A leucine in a surface loop, just past the end of a helix, was the landmark of this site: the starting binder gathered greasy and charged side chains alike around it. It belonged to the target, a DNA-binding protein from Alphaproteobacteria, possibly a single domain of it.

The target sequence was: MSVRPPRNISSNSAGTSPPNALDMEIMAEMAAALGRAGEKVEQTLEKLGAAPEAERTAHLKAAARAVHAYFIQRELCGLRNHDDAVRHYGIPRSVLVRLGAV

The starting design, an 85-residue minibinder, was: MEEEKKTAKELKKKFKELYEKAKNIPEAKMIIERVQNNLVLISRIIMGLEQGPDGSPQKQQALINWIVLFQKDVKSNFSELERLI

Predicted structure:
Amino acid sequence: MSVRPPRNISSNSAGTSPPNALDMEIMAEMAAALGRAGEKVEQTLEKLGAAPEAERTAHLKAAARAVHAYFIQRELCGLRNHDDAVRHYGIPRSVLVRLGAV
Amino acid sequence: MEEEKKTAKELKKKFKELYEKAKNIPEAKMIIERVQNNLVLISRIIMGLEQGPDGSPQKQQALINWIVLFQKDVKSNFSELERLI
Repeated sequence: MSVRPPRNISSNSAGTSPPNALDMEIMAEMAAALGRAGEKVEQTLEKLGAAPEAERTAHLKAAARAVHAYFIQRELCGLRNHDDAVRHYGIPRSVLVRLGAV
Repeated sequence: MEEEKKTAKELKKKFKELYEKAKNIPEAKMIIERVQNNLVLISRIIMGLEQGPDGSPQKQQALINWIVLFQKDVKSNFSELERLI
């Protein structure tokens, strides 16, 4: 399934045209998916913060996967600068360094 | 949503000023394109929300939240453009 909408939601050239009903449904689904991905980041970071030391590596991996998926979703939604997200969720560097391993 | 509309107008005005200073800087080209695309999308979402309350309150709130994220992303890109100018 393509994560990109079948129509150019952002690409009208001379001016902004009103979205039709299909455009609005696609945008609402993308916004909802972005919200769900952000909630997963929160959940995995909360579990990481509560994890015993013996379980820390598994929780780091889970948080890294959630953050990676969230950044992909942000980029699909046109959001390419992730610094605001890192600050908003308090994503630790220990998670960020693992994004290259996913 | 009146706050998001006000912010959208302010961002368009600031982008017009930054564009004139940055339009001939090759390193700024992709940033400019991203900002243009994001401002268009913000406008389309606002127009769609103004057409009527056909979606659920949850879908409407998700779209508003998306606008806020776009506006933060545009502001971050403005900082990068200012660095290049």

Nobody measured binding here; every structure and outcome was a computational prediction.

That landmark was target Leu79. The binder's third helix lay against it and along a target helix bearing Met27, Ala28 and Ala31, while its second helix met the target loop from Thr16 to Pro19. Each candidate made one change to the working design, the best so far, and was compared with it.

The first candidate changed binder glutamine 51 to tyrosine, and predicted affinity went down. The glutamine, on the second helix, had only grazed target Pro18 and Pro19. The variant could not be placed reliably, so the contacts left the loss unexplained.

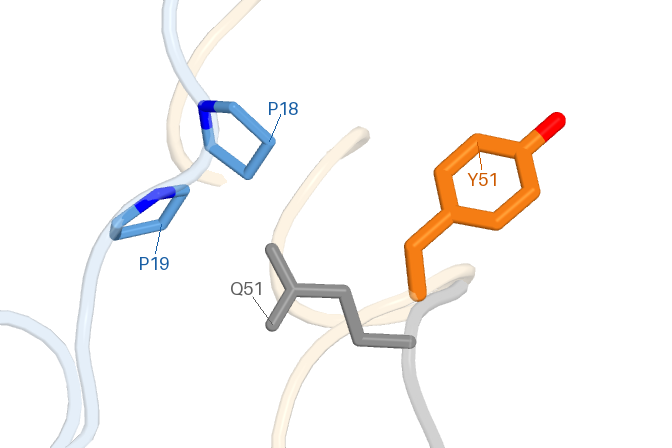
Binder glutamine 51 to tyrosine, with the old side chain gray, the new one orange, and target Pro18 and Pro19 blue. In every panel, a dashed line is a polar contact in that particular model; the text follows the consensus of the predictions, so the two can differ.

The lysine 59 to alanine form of the binder was predicted to grip less tightly. From the third helix, the lysine had formed a salt bridge with target Glu25 and rested on Ala28. No dependable pose emerged, but losing that charge pair was a likely cause.

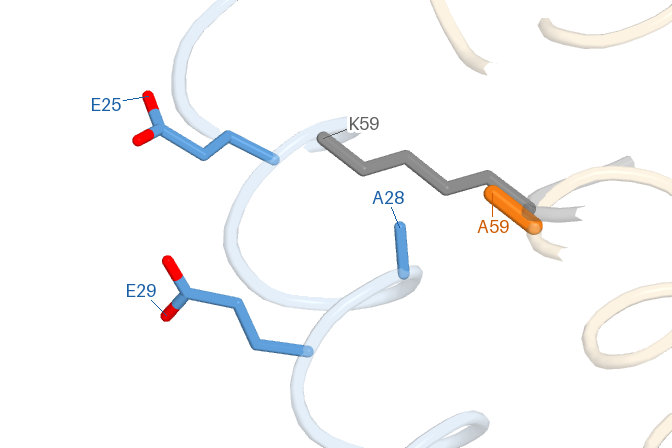
Binder lysine 59 to alanine, near target Glu25, Ala28 and Glu29.

Next came asparagine 38 to leucine, modelled as binding far more weakly than the working design. This second-helix asparagine had hydrogen-bonded to the backbone of target Gly78. Leucine is similar in size but has no polar group, which may explain why the variant found no convincing position.

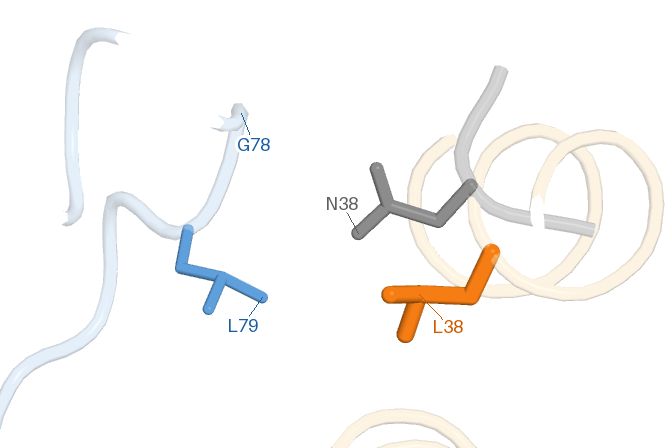
Binder asparagine 38 to leucine, beside target Gly78 and Leu79.

Computationally, the binder carrying phenylalanine 70 to tyrosine bound comparably to the working design. On the third helix, phenylalanine had covered target Cys77, Gly78 and Leu79. Tyrosine gave up Gly78 but added a hydrogen bond to the Cys77 backbone, apparently an even trade, and was not kept.

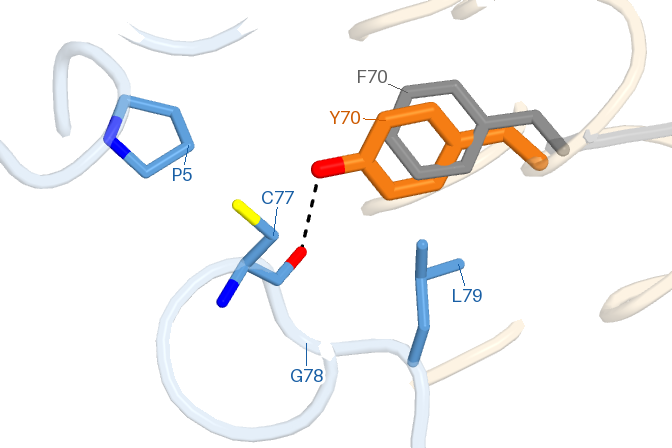
Binder phenylalanine 70 to tyrosine, with target Cys77, Gly78 and Leu79.

Changing valine 40 to glutamine was expected to make binding no different. The second-helix valine skimmed target Ser10 and Thr16, and glutamine also brushed Ser11 and Asn12. Neither seemed engaged enough to matter, and valine stayed.

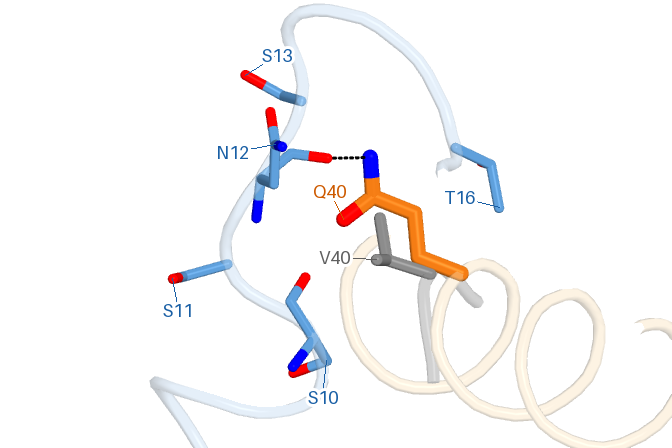
Binder valine 40 to glutamine, near target Ser10, Ser11, Asn12 and Thr16.

Predicted affinity for the alanine 62 to glycine candidate fell sharply. The alanine's methyl group had sat against target Ala31, and without it the binder's placement became uncertain. Glycine probably removed a snug contact and may also have loosened the third helix.

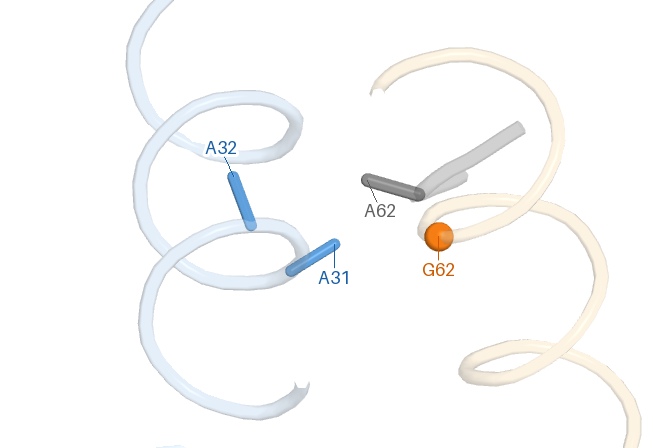
Binder alanine 62 to glycine, opposite target Ala31 and Ala32.

The aspartate 73 to tryptophan form gripped far less tightly in the prediction. This third-helix aspartate had leaned on target Leu79 and hydrogen-bonded to the backbone of Arg80 and Asn81. A small carboxylate suits exposed backbone amides, and a bulky indole presumably could not substitute, though no trustworthy structure showed this.

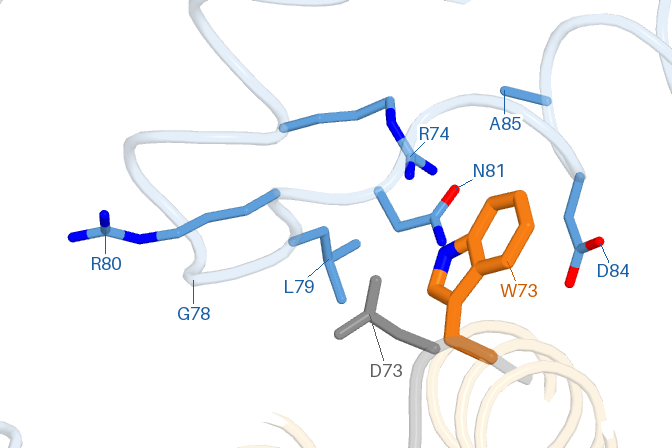
Binder aspartate 73 to tryptophan, by target Leu79, Arg80 and Asn81.

Lysine 72 to tyrosine was evaluated, and computed binding was much weaker than the working design's. The lysine, also on the third helix, had made only glancing contact with target Asp84, and the variant had no clear pose. Lost charge attraction may have contributed, but so faint a contact hardly explained so large a drop.

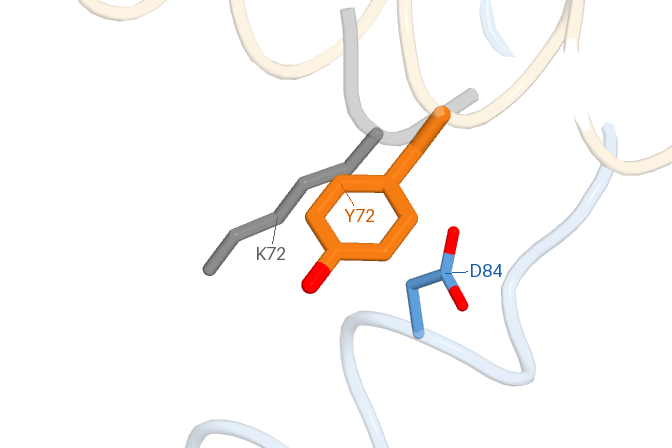
Binder lysine 72 to tyrosine, near target Asp84.

Computationally, the binder carrying glycine 52 to tyrosine bound favorably compared with the working design. The glycine, in the loop after the second helix, had no lasting contact. Tyrosine lay against target Asn20, Ala21 and Met24 and hydrogen-bonded to the Ala21 backbone. That new surface apparently outweighed a lost contact between binder Ile45 and target Met27, and this candidate became the working design.

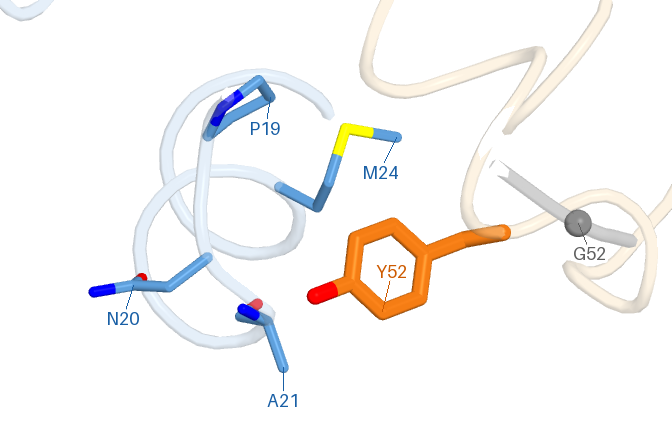
Binder glycine 52 to tyrosine, with target Asn20, Ala21 and Met24.

Adding leucine 69 to asparagine was expected to leave binding about the same. The third-helix leucine had touched target Leu34 and Leu79; asparagine kept Leu79 and hydrogen-bonded to Arg74. Elsewhere, binder Leu63 reached target Met24, and binder Asp73 bonded to the target's Asn81 backbone. These gains perhaps offset the lost packing, and leucine stayed.

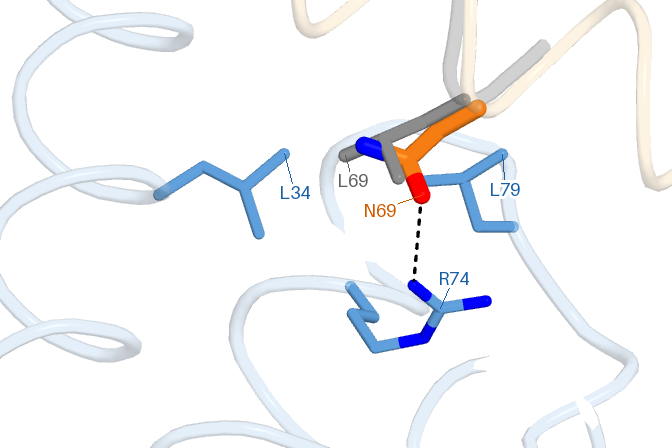
Binder leucine 69 to asparagine, among target Leu34, Arg74 and Leu79.

Predicted affinity for the leucine 63 to lysine candidate dropped steeply. The leucine, on the third helix, had nestled among target Met27, Ala28 and Ala31. Burying a charge in that nonpolar patch was probably costly, and the variant could not be positioned with confidence.

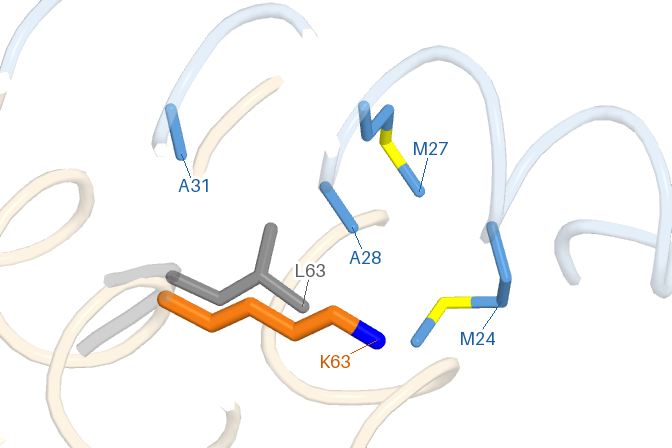
Binder leucine 63 to lysine, laid onto the earlier design's pose, with target Met24, Met27, Ala28 and Ala31.

The lysine 5 to isoleucine form was predicted to grip more tightly. Neither residue, on the first helix, kept in touch with the target. Elsewhere, binder Trp66 gained packing against target Leu34, and binder Asp73 a hydrogen bond to the target's Asn81 backbone. The effect seemed indirect, perhaps a shift in how the helices settled. The change joined Tyr52 in the working design.

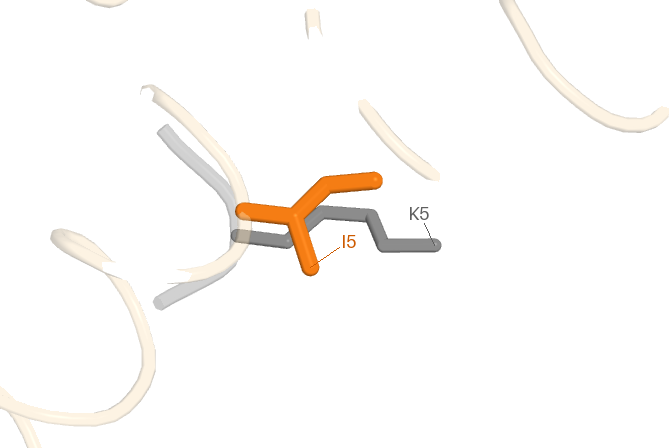
Binder lysine 5 to isoleucine, with no target residue close enough to draw.

Then came phenylalanine 70 to isoleucine, modelled as binding far more strongly than the working design. Where the ring had spanned target Cys77, Gly78 and Leu79, isoleucine touched only Leu79, so the contacts alone did not explain the gain. Since tyrosine had merely matched phenylalanine, a compact branched side chain may have fitted this loop better than either ring. Ile70 was carried forward.

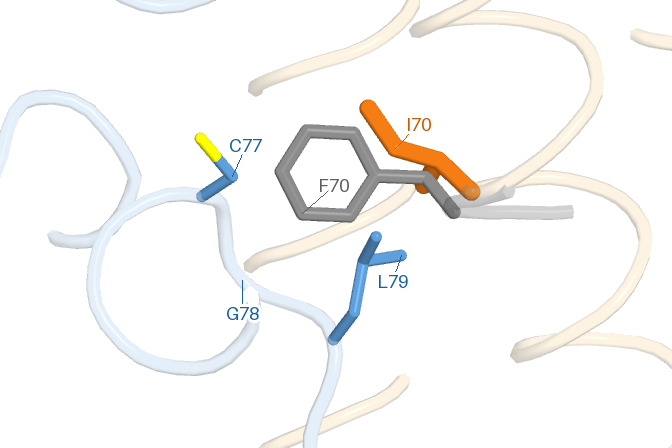
Binder phenylalanine 70 to isoleucine, beside target Cys77, Gly78 and Leu79.

Computationally, the binder carrying arginine 44 to lysine bound on a par with the working design. The second-helix arginine had hydrogen-bonded to target Ser17, pressed on Pro19 and formed a salt bridge with Asp23. Lysine only skirted that region. Perhaps keeping the positive charge sufficed, though the contacts did not explain the tie. Arginine stayed.

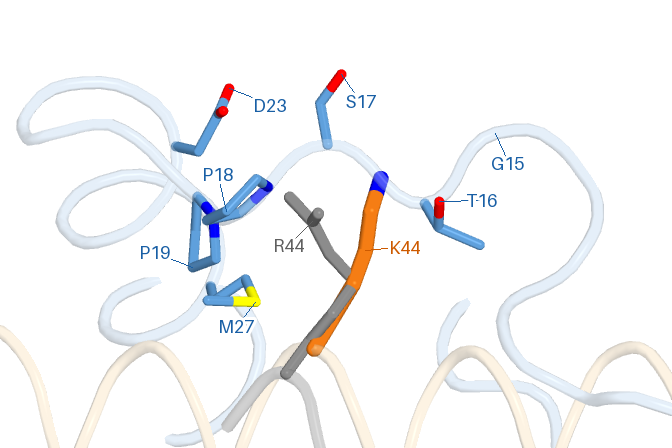
Binder arginine 44 to lysine, near target Ser17, Pro19 and Asp23.

Changing glycine 48 to tryptophan was expected to make binding much weaker. The second-helix glycine had scarcely reached target Pro19 and Met24; tryptophan packed against both and Met27. Binder Tyr52 and Lys59 also gained contacts, but binder Arg44 lost its hold on the target's Ser17 backbone, Pro19 and Asp23. Because lysine at 44 had shed similar contacts harmlessly, crowding by the large ring seemed a likelier cause than those losses alone.

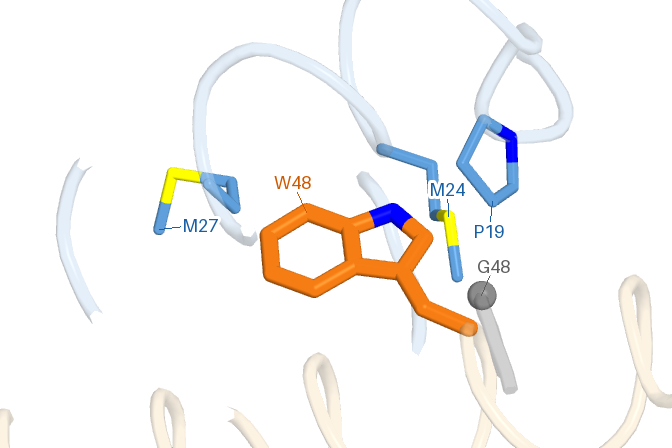
Binder glycine 48 to tryptophan, with target Pro19, Met24 and Met27.

Predicted affinity for the leucine 63 to methionine candidate stayed about the same. Both side chains lay against target Met24, Met27, Ala28 and Ala31. Taken with the lysine result, this suggested that the patch needed a nonpolar partner more than one exact shape. Leucine was retained.

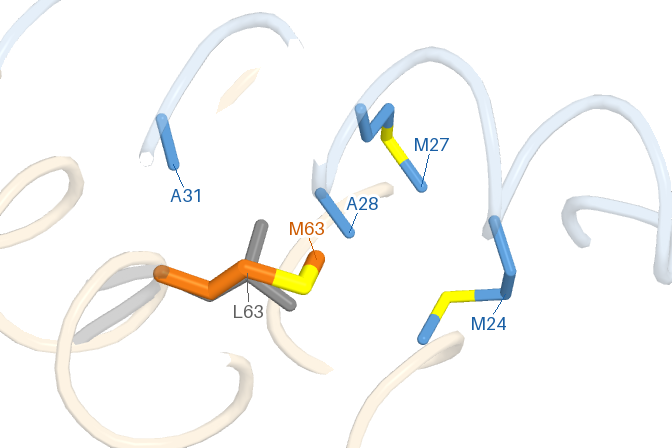
Binder leucine 63 to methionine, among target Met24, Met27, Ala28 and Ala31.

The tyrosine 52 to phenylalanine form was predicted to grip about as tightly. Phenylalanine kept the packing on target Asn20, Ala21 and Met24 but lacked the hydrogen bond to Ala21, implying that the ring did most of the work at this loop position. Tyrosine stayed.

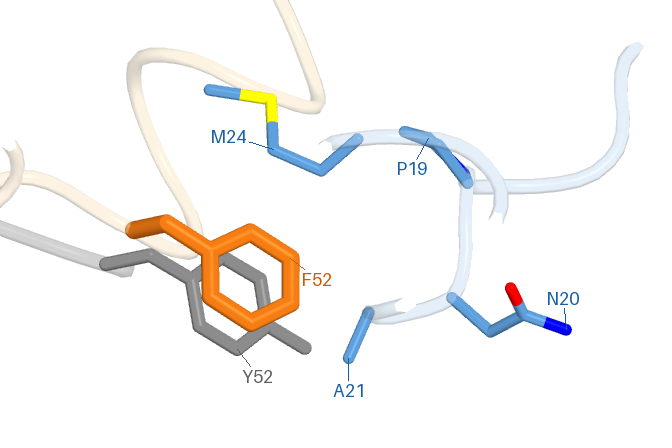
Binder tyrosine 52 to phenylalanine, by target Asn20, Ala21 and Met24.

The best design overall combined glycine 52 to tyrosine, lysine 5 to isoleucine and phenylalanine 70 to isoleucine. It was predicted to bind far better than the start, with a confidently modelled interface.

Its sequence was: MEEEIKTAKELKKKFKELYEKAKNIPEAKMIIERVQNNLVLISRIIMGLEQYPDGSPQKQQALINWIVLIQKDVKSNFSELERLI

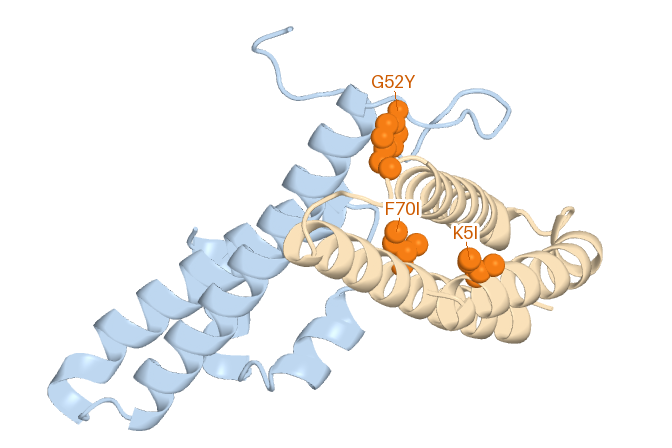
The whole final complex, with the target pale blue, the binder pale orange, and side chains that differ from the start as orange spheres.

So what did this target want from a binder? Along the target helix, the predictions favored nonpolar contact: an aromatic ring at binder position 52, alanine at 62, and leucine or methionine at 63, with binder Lys59 pairing with target Glu25 alongside. Binder Trp66 packed broadly there, though it was never varied. Around target Leu79, they favored a compact isoleucine at 70, with binder Asn38 and Asp73 hydrogen-bonding to the loop's backbone. They also preferred lysine at 72 and isoleucine at 5, for less clear reasons, and tolerated the alternatives tried at 40, 44 and 69. They argued against a charge at 63, glycine at 62, tryptophan at 48 or 73, tyrosine at 51 or 72, and stripping the polar groups from 38 or 59.